# Side-chain swaps in a nanobody against a DUF2849 protein

The target is a DUF2849 domain-containing protein from Emcibacteraceae.

Target sequence, possibly a single domain: MSEKQIITANHLQNGLNVYYVESADSVTWDQDSAAASQFDKEEIEEALHRAAESEKNNVVVGIYAIAADDDSAREKIRAQGPSIKYGHEVN

Starting nanobody, numbered sequentially along the chain: EVQLVESGGGLVQPGGSLRLSCTTSTSLSNIYILGWYRQAPGKQRELVASIYSGGSTYYADSMKGRFTISRDNARNTVFLEMNNLTTEDTAVYYCNAIVLRAYSPSSSYWGQGTQVTVSS

Folding the sequences together gives this model.
């Protein structure tokens, strides 16, 4: 069972969904969720604090932790590119 | 969930000006960041300007001084005023909205884009 989380955001420079990747030497944001660094529940708050530097530096916005295996319809819709709909929807 | 419609693109000569509009299907108070992006043929999509819900603005370095982002909350519309255009500004311009949500990841919405062509 996966207890791991990954960190997602929207990349300001290109407007796409991205996922946090950290190594000993660097922090990057990758469009492929499979590349994302995974964190246990004990690690995730500190990881979110580290990721927040990218928001301060205007690299990303909307930093948020999700389950590493999130396959929900909501996440699939969020990951999609541009879309156009006519009409009104209430959720 | 949020629809965005861009308008105002067209053909303009170098040195000219254009004003792009982006109308949203929801109140601008529900949107955390509205942004203008552009994509030239063979290039990656790049940020031009953003306006945050609190009114502060951000400009890509190469655009500063020539482009102005603004909004009209009553009309659910964000604008990009582009001045002193050059052929390197030729691109499709896209409007983007980022909506923050409590207890879930943010959502990003795009319009279909409007073509800006700078040519003599």
């Amino acid at each position: 069972m996966s207890e791991k989380q990954i960190i997602t955001a929207n990349h300001l420079q290109n407007g796409l969904n991205v996922y946090y990747v950290e190594s000993a030497d660097s922090v990057t944001w990758d469009q492929d969720s499979a590349a994302a660094s995974q964190f246990d529940k004990e690690e995730i708050e500190e990881a979110l604090h580290r990721a927040a530097e990218s928001e301060k530096n205007n690299v990303v916005v909307g930093i948020y932790a999700i389950a590493a295996d999130d396959d929900s319809a909501r996440e699939k819709i969020r990951a999609q590119g541009p879309s156009i709909k006519y009409g009104h929807e209430v959720n | 969930e949020v629809q965005l419609v861009e308008s105002g693109g067209g053909l303009v000569q170098p040195g000219g000006s254009l004003r792009l509009s982006c109308t949203t299907s929801t109140s601008l108070s529900n949107i955390y960041i509205l942004g203008w992006y552009r994509q030239a043929p063979g290039k990656q999509r790049e940020l031009v300007a953003s306006i945050y819900s609190g009114g502060s603005t951000y400009y890509a370095d190469s655009m500063k001084g020539r482009f102005t982002i603004s909004r009209d909350n009553a009309r659910n519309t964000v604008f990009l005023e582009m001045n002193n255009l050059t052929t390197e500004d030729t691109a499709v311009y896209y409007c983007n909205a980022i909506v923050l949500r409590a207890y879930s990841p943010s959502s990003s919405y795009w319009g279909q884009g409007t073509q800006v062509t700078v040519s003599s």

All structures and outcomes here are computed predictions, and none comes from a binding measurement.

## Step 1: Ser104 to Lys

Ser104, in the nanobody's CDR3, hydrogen-bonds through its backbone to target Tyr64. With lysine there, predicted affinity is lower. The variant cannot be placed confidently on the target, so the cause is unclear. Serine stays.

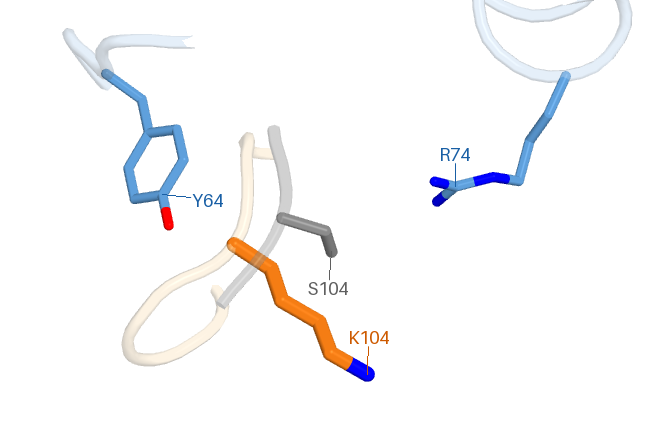
Ser104 to Lys near Tyr64 and Arg74, with the old side chain gray, the new one orange and target residues blue. In every panel, a dashed line is a polar contact in that particular model; the text counts only contacts that most of the models share.

## Step 2: Ile33 to Tyr

Ile33 in CDR1 rests against target Val61. Tyrosine makes predicted affinity much higher, and this becomes the best design so far.

The ring touches both Val61 and target Leu12, probably covering more hydrophobic surface. The nanobody also repositions: its Tyr32 gains a hydrogen bond to target Glu55, and its Arg45 gains one to the backbone of target Asn14. CDR3 gives up contacts, including the bonds from Tyr103 to target Tyr64 and from Ser106 to target Asn10.

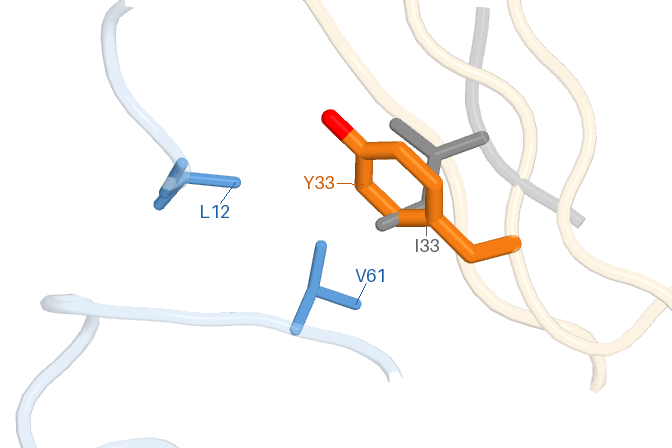
Ile33 to Tyr, with target Leu12 and Val61.

## Step 3: Tyr58 to Asp

The nanobody's Tyr58, in CDR2, lies against target Leu12 and Asn58 and hydrogen-bonds to Gln13. Predicted affinity is far lower with aspartate. It makes no lasting contact, and the binder's Leu47 and Tyr52 lose touch with target Leu12 and Val61, respectively. A short, charged group is probably a poor cover for this hydrophobic patch.

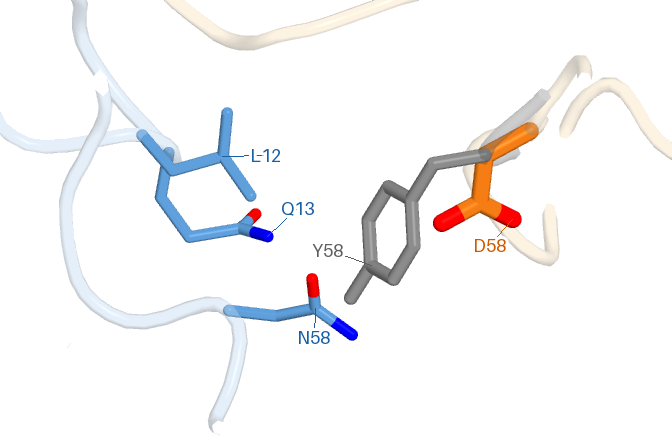
Tyr58 to Asp, with target Leu12, Gln13 and Asn58.

## Step 4: Tyr33 to Val

The binder's Tyr33 spans target Leu12 and Val61. Swapping it for valine leaves predicted affinity much lower. No reliable pose emerges, but valine is plausibly too short to bridge the pair.

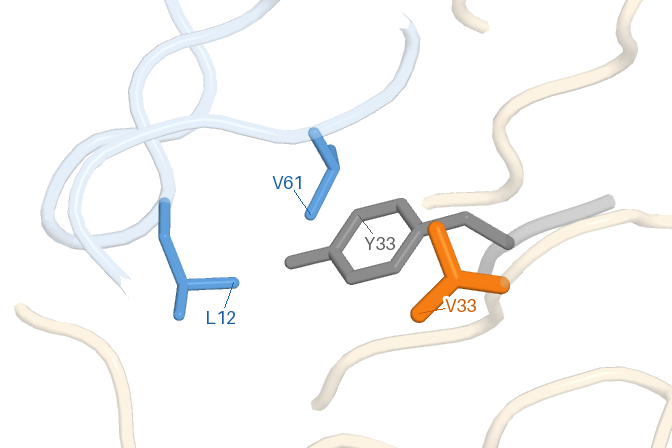
Tyr33 to Val beside target Leu12 and Val61.

## Step 5: Ser108 to Pro

In the best design so far, Ser108 of CDR3 hydrogen-bonds to target Asn10 and touches Arg78. Proline brings a far lower predicted affinity. The Arg78 contact survives, but the hydrogen bond does not. Proline has neither a hydroxyl nor a backbone NH to offer, and it may also constrain the loop.

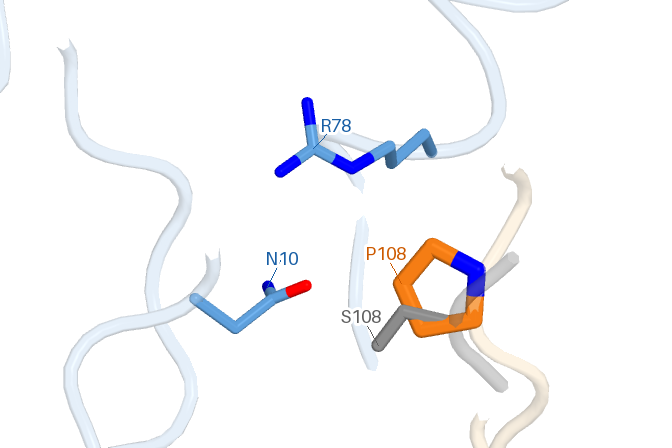
Ser108 to Pro, with target Asn10 and Arg78.

## Step 6: Ser106 to Ala

Ser106 in CDR3 now only grazes target Arg74 and Glu75. Predicted affinity is lower with alanine, which still brushes Arg74. Such faint contacts do not explain the loss, and serine is kept.

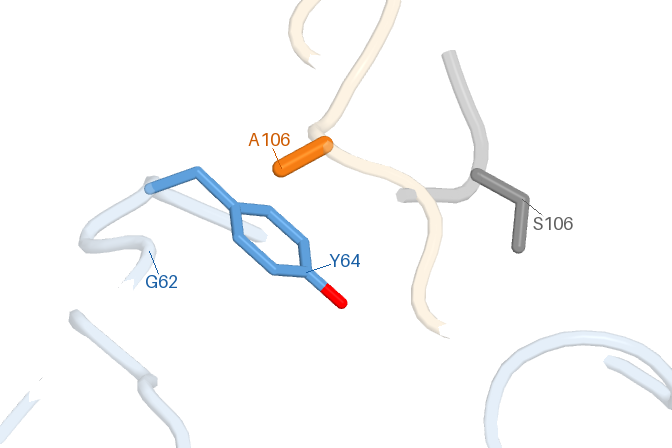
Ser106 to Ala near target Gly62 and Tyr64, with the old binder laid onto the new pose.

## Step 7: Ser50 to Ala

Ser50 in CDR2 has no stable contact with the target. The alanine variant has higher predicted affinity and takes over as the best design so far.

Alanine makes no stable contact either, but the pose adjusts. The binder's Tyr32 gains contact with target Gly62, while its Arg45, Ser108 and Trp110 leave target Pro82, Arg78 and Gly81, respectively. The benefit is presumably indirect, perhaps from a change in how neighboring side chains settle.

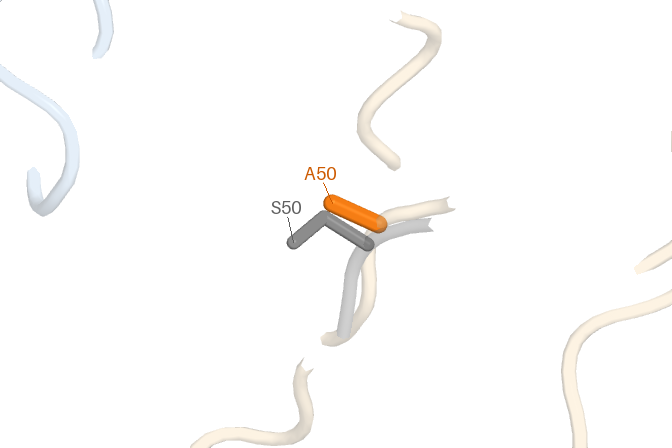
Ser50 to Ala, with no target residue close enough to be drawn.

## Step 8: Tyr103 to Leu

Tyr103 in CDR3 no longer has a consistent partner on the target. With leucine, predicted affinity is about the same. The new side chain reaches target Arg78, but that contact appears to add little, so tyrosine stays.

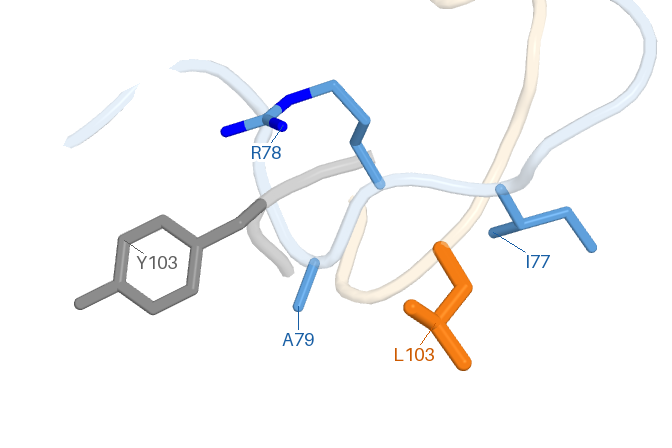
Tyr103 to Leu near target Ile77, Arg78 and Ala79, with the old binder laid onto the new pose.

## Step 9: Tyr33 to Ile

This swap replaces the ring on target Leu12 and Val61 with the original isoleucine, now with the binder's Ala50 in place. Predicted affinity is much lower.

Isoleucine reaches only Val61. The pose moves and CDR3 regains its starting hydrogen bonds to target Tyr64 and Asn10, while binder Tyr32, Tyr52 and Ser108 each lose a contact. The ring's reach to Leu12 seems to help hold the more favorable arrangement.

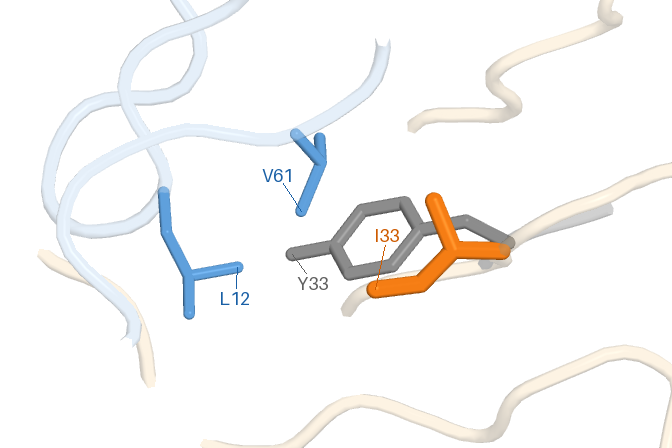
Tyr33 to Ile at target Leu12 and Val61, with the old binder laid onto the new pose.

## Step 10: Tyr33 to Asp

Here the same CDR1 ring, lying across target Leu12 and Val61, becomes aspartate. The result is a far lower predicted affinity, and the model finds no convincing placement. Aspartate probably lacks the reach, as valine and isoleucine seem to, and it would put a charge against two hydrophobic side chains.

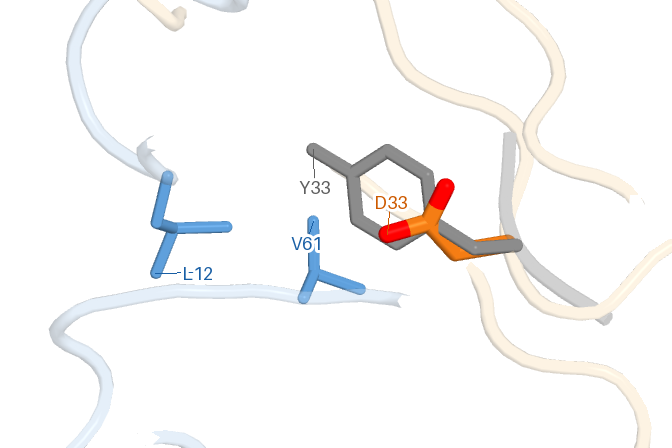
Tyr33 to Asp at target Leu12 and Val61, with the variant laid onto the earlier design's pose.

## Step 11: Tyr52 to Ile

Tyr52 in CDR2 leans on target Val61. Isoleucine leaves predicted affinity much lower. The nanobody shifts, and the new residue has no lasting contact, which suggests that a shorter hydrophobic side chain cannot bridge the gap.

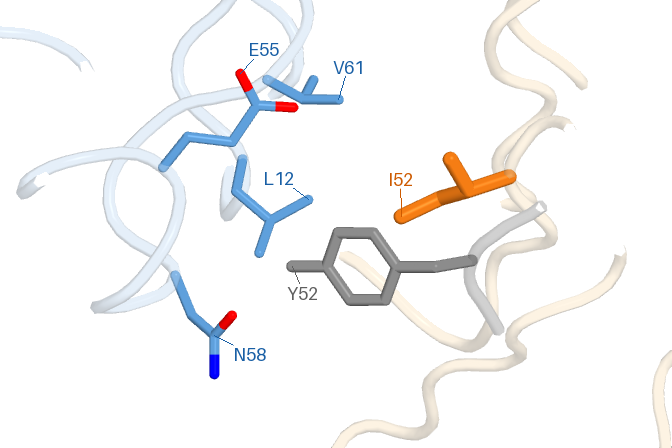
Tyr52 to Ile, with target Leu12, Glu55, Asn58 and Val61.

## Step 12: Tyr52 to Leu

Leucine is next in place of the CDR2 ring that meets target Val61. Predicted affinity is again far lower. The pose changes and leucine only skims Val61. Together, the two swaps suggest that the ring's length and flat face matter more than hydrophobicity alone.

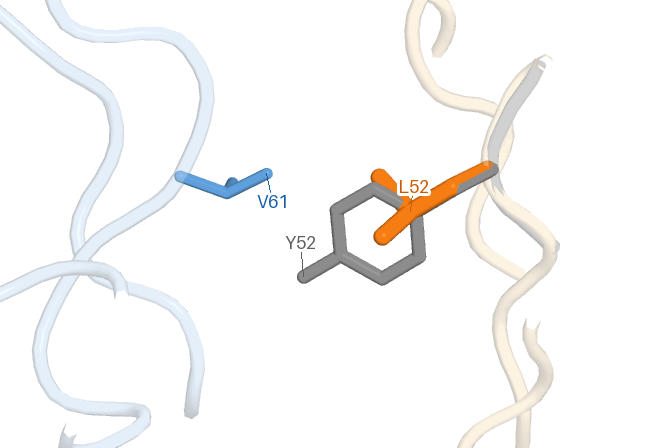
Tyr52 to Leu at target Val61, with the old binder laid onto the new pose.

## Step 13: Asn96 to Tyr

Asn96 in CDR3 hydrogen-bonds to Asn10, on a target strand. With tyrosine, predicted affinity ends up much lower.

Tyrosine still bonds to Asn10 and also presses against it. However, the nanobody moves, and its Ile98 and Ser108 both lose their hold on that residue. New contacts around target Pro82 do not compensate. The ring likely crowds a spot that several smaller side chains had shared.

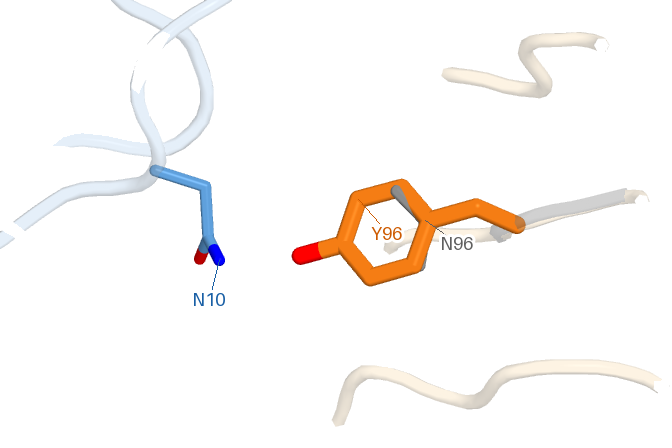
Asn96 to Tyr at target Asn10, with the old binder laid onto the new pose.

## Step 14: Tyr32 to Trp

Tyr32 in CDR1 hydrogen-bonds to Glu55, on a target helix, and nestles against both Glu55 and Gly62. Tryptophan gives a far lower predicted affinity. In the altered pose it scarcely reaches Glu55, and the hydrogen bond and Gly62 contact are gone. The bulkier ring probably cannot present its NH where tyrosine held its hydroxyl.

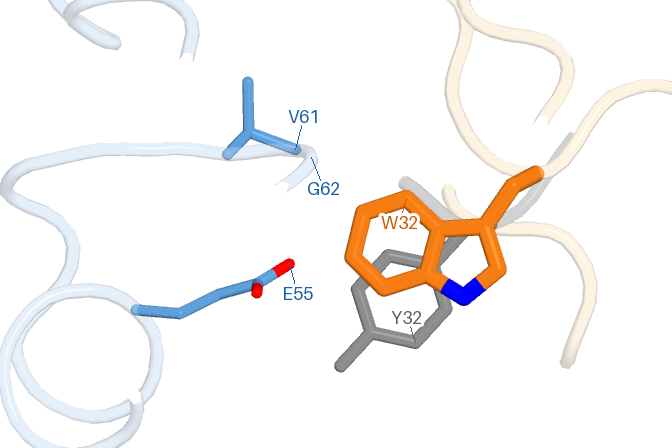
Tyr32 to Trp, with target Glu55, Val61 and Gly62.

## Step 15: Ile98 to His

Ile98 in CDR3 fits against target Asn10, Val61 and Gly62. Predicted affinity is much lower for the histidine variant.

Histidine keeps the first two contacts but misses Gly62. As the pose changes, binder Tyr32 also leaves Gly62, Tyr52 leaves Val61, and Ser108 loses its bond to Asn10. A flat, polar ring seems to fill this space less well than a branched hydrocarbon.

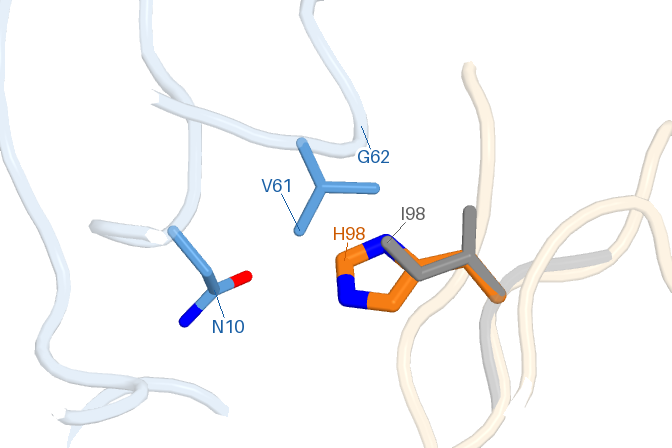
Ile98 to His at target Asn10, Val61 and Gly62, with the old binder laid onto the new pose.

## Step 16: Tyr32 to Leu

Leucine replaces the CDR1 tyrosine that links target Glu55 and Gly62. This makes predicted affinity far lower. The binder shifts, leaving leucine only a glancing contact with Gly62. It cannot hydrogen-bond through its side chain and is probably too short to reach Glu55.

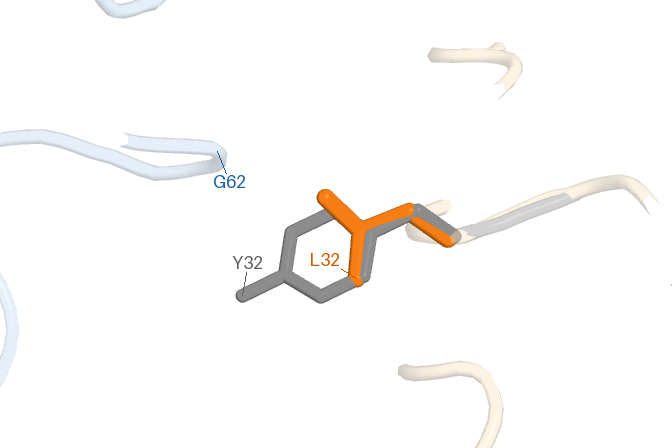
Tyr32 to Leu at target Gly62, with the old binder laid onto the new pose.

## Step 17: Tyr32 to Arg

The binder's Tyr32, with its bond to target Glu55 and its contact with Gly62, now becomes arginine. Predicted affinity is much lower.

Arginine forms a salt bridge with Glu55 and still touches Gly62, but the pose moves and binder Tyr52 comes off target Val61. All three replacements disturb the pose, which suggests that tyrosine's shape matters as well as its hydrogen bond.

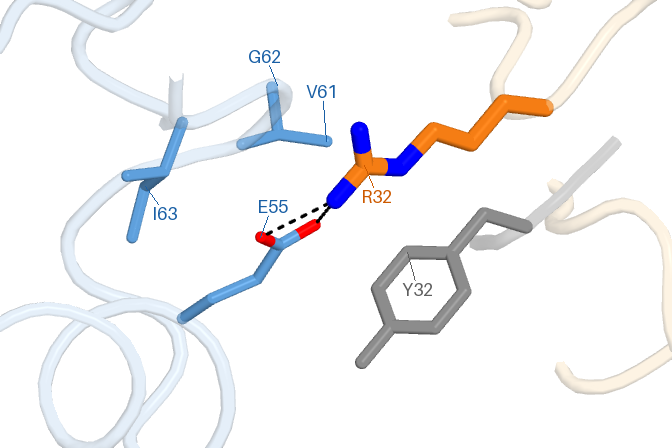
Tyr32 to Arg, with target Glu55, Val61, Gly62 and Ile63.

## What this target wants

The best design overall carries two swaps, Ile33 to Tyr and Ser50 to Ala. Its predicted affinity is far higher than that of the starting nanobody, and its interface is modelled with moderate confidence.

Final sequence: EVQLVESGGGLVQPGGSLRLSCTTSTSLSNIYYLGWYRQAPGKQRELVAAIYSGGSTYYADSMKGRFTISRDNARNTVFLEMNNLTTEDTAVYYCNAIVLRAYSPSSSYWGQGTQVTVSS

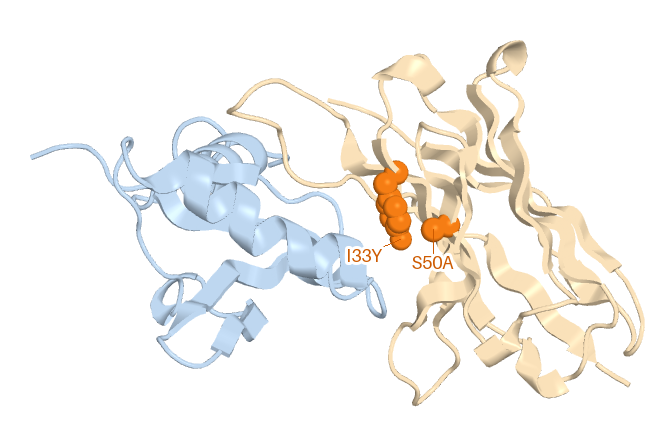
The final complex, with the target pale blue, the binder pale orange and the side chains that differ from the start as orange spheres.

The predictions favor aromatic cover for the target's loop residues Leu12 and Val61. Binder Tyr33 spans both, Tyr52 meets Val61 and Tyr58 meets Leu12. Binder Tyr32 pairs a hydrogen bond to target Glu55 with a fit against Gly62, next to the hydrophobic Ile98.

At target Asn10, the models favor small polar partners, the binder's Asn96 and Ser108. Away from the main contacts, they prefer alanine at binder position 50 and serine at 104 and 106. Framework residues Tyr37, Leu47 and Trp110 meet the target from Leu12 to Gly15, though no swap tests them.

The predictions argue against shorter aliphatic or acidic replacements for the contacting tyrosines, a bulky ring at binder position 96, histidine at 98 and proline at 108. They also give little reward to an added contact, even a salt bridge, when it comes at the cost of the fit around target Asn10, Leu12 and Val61.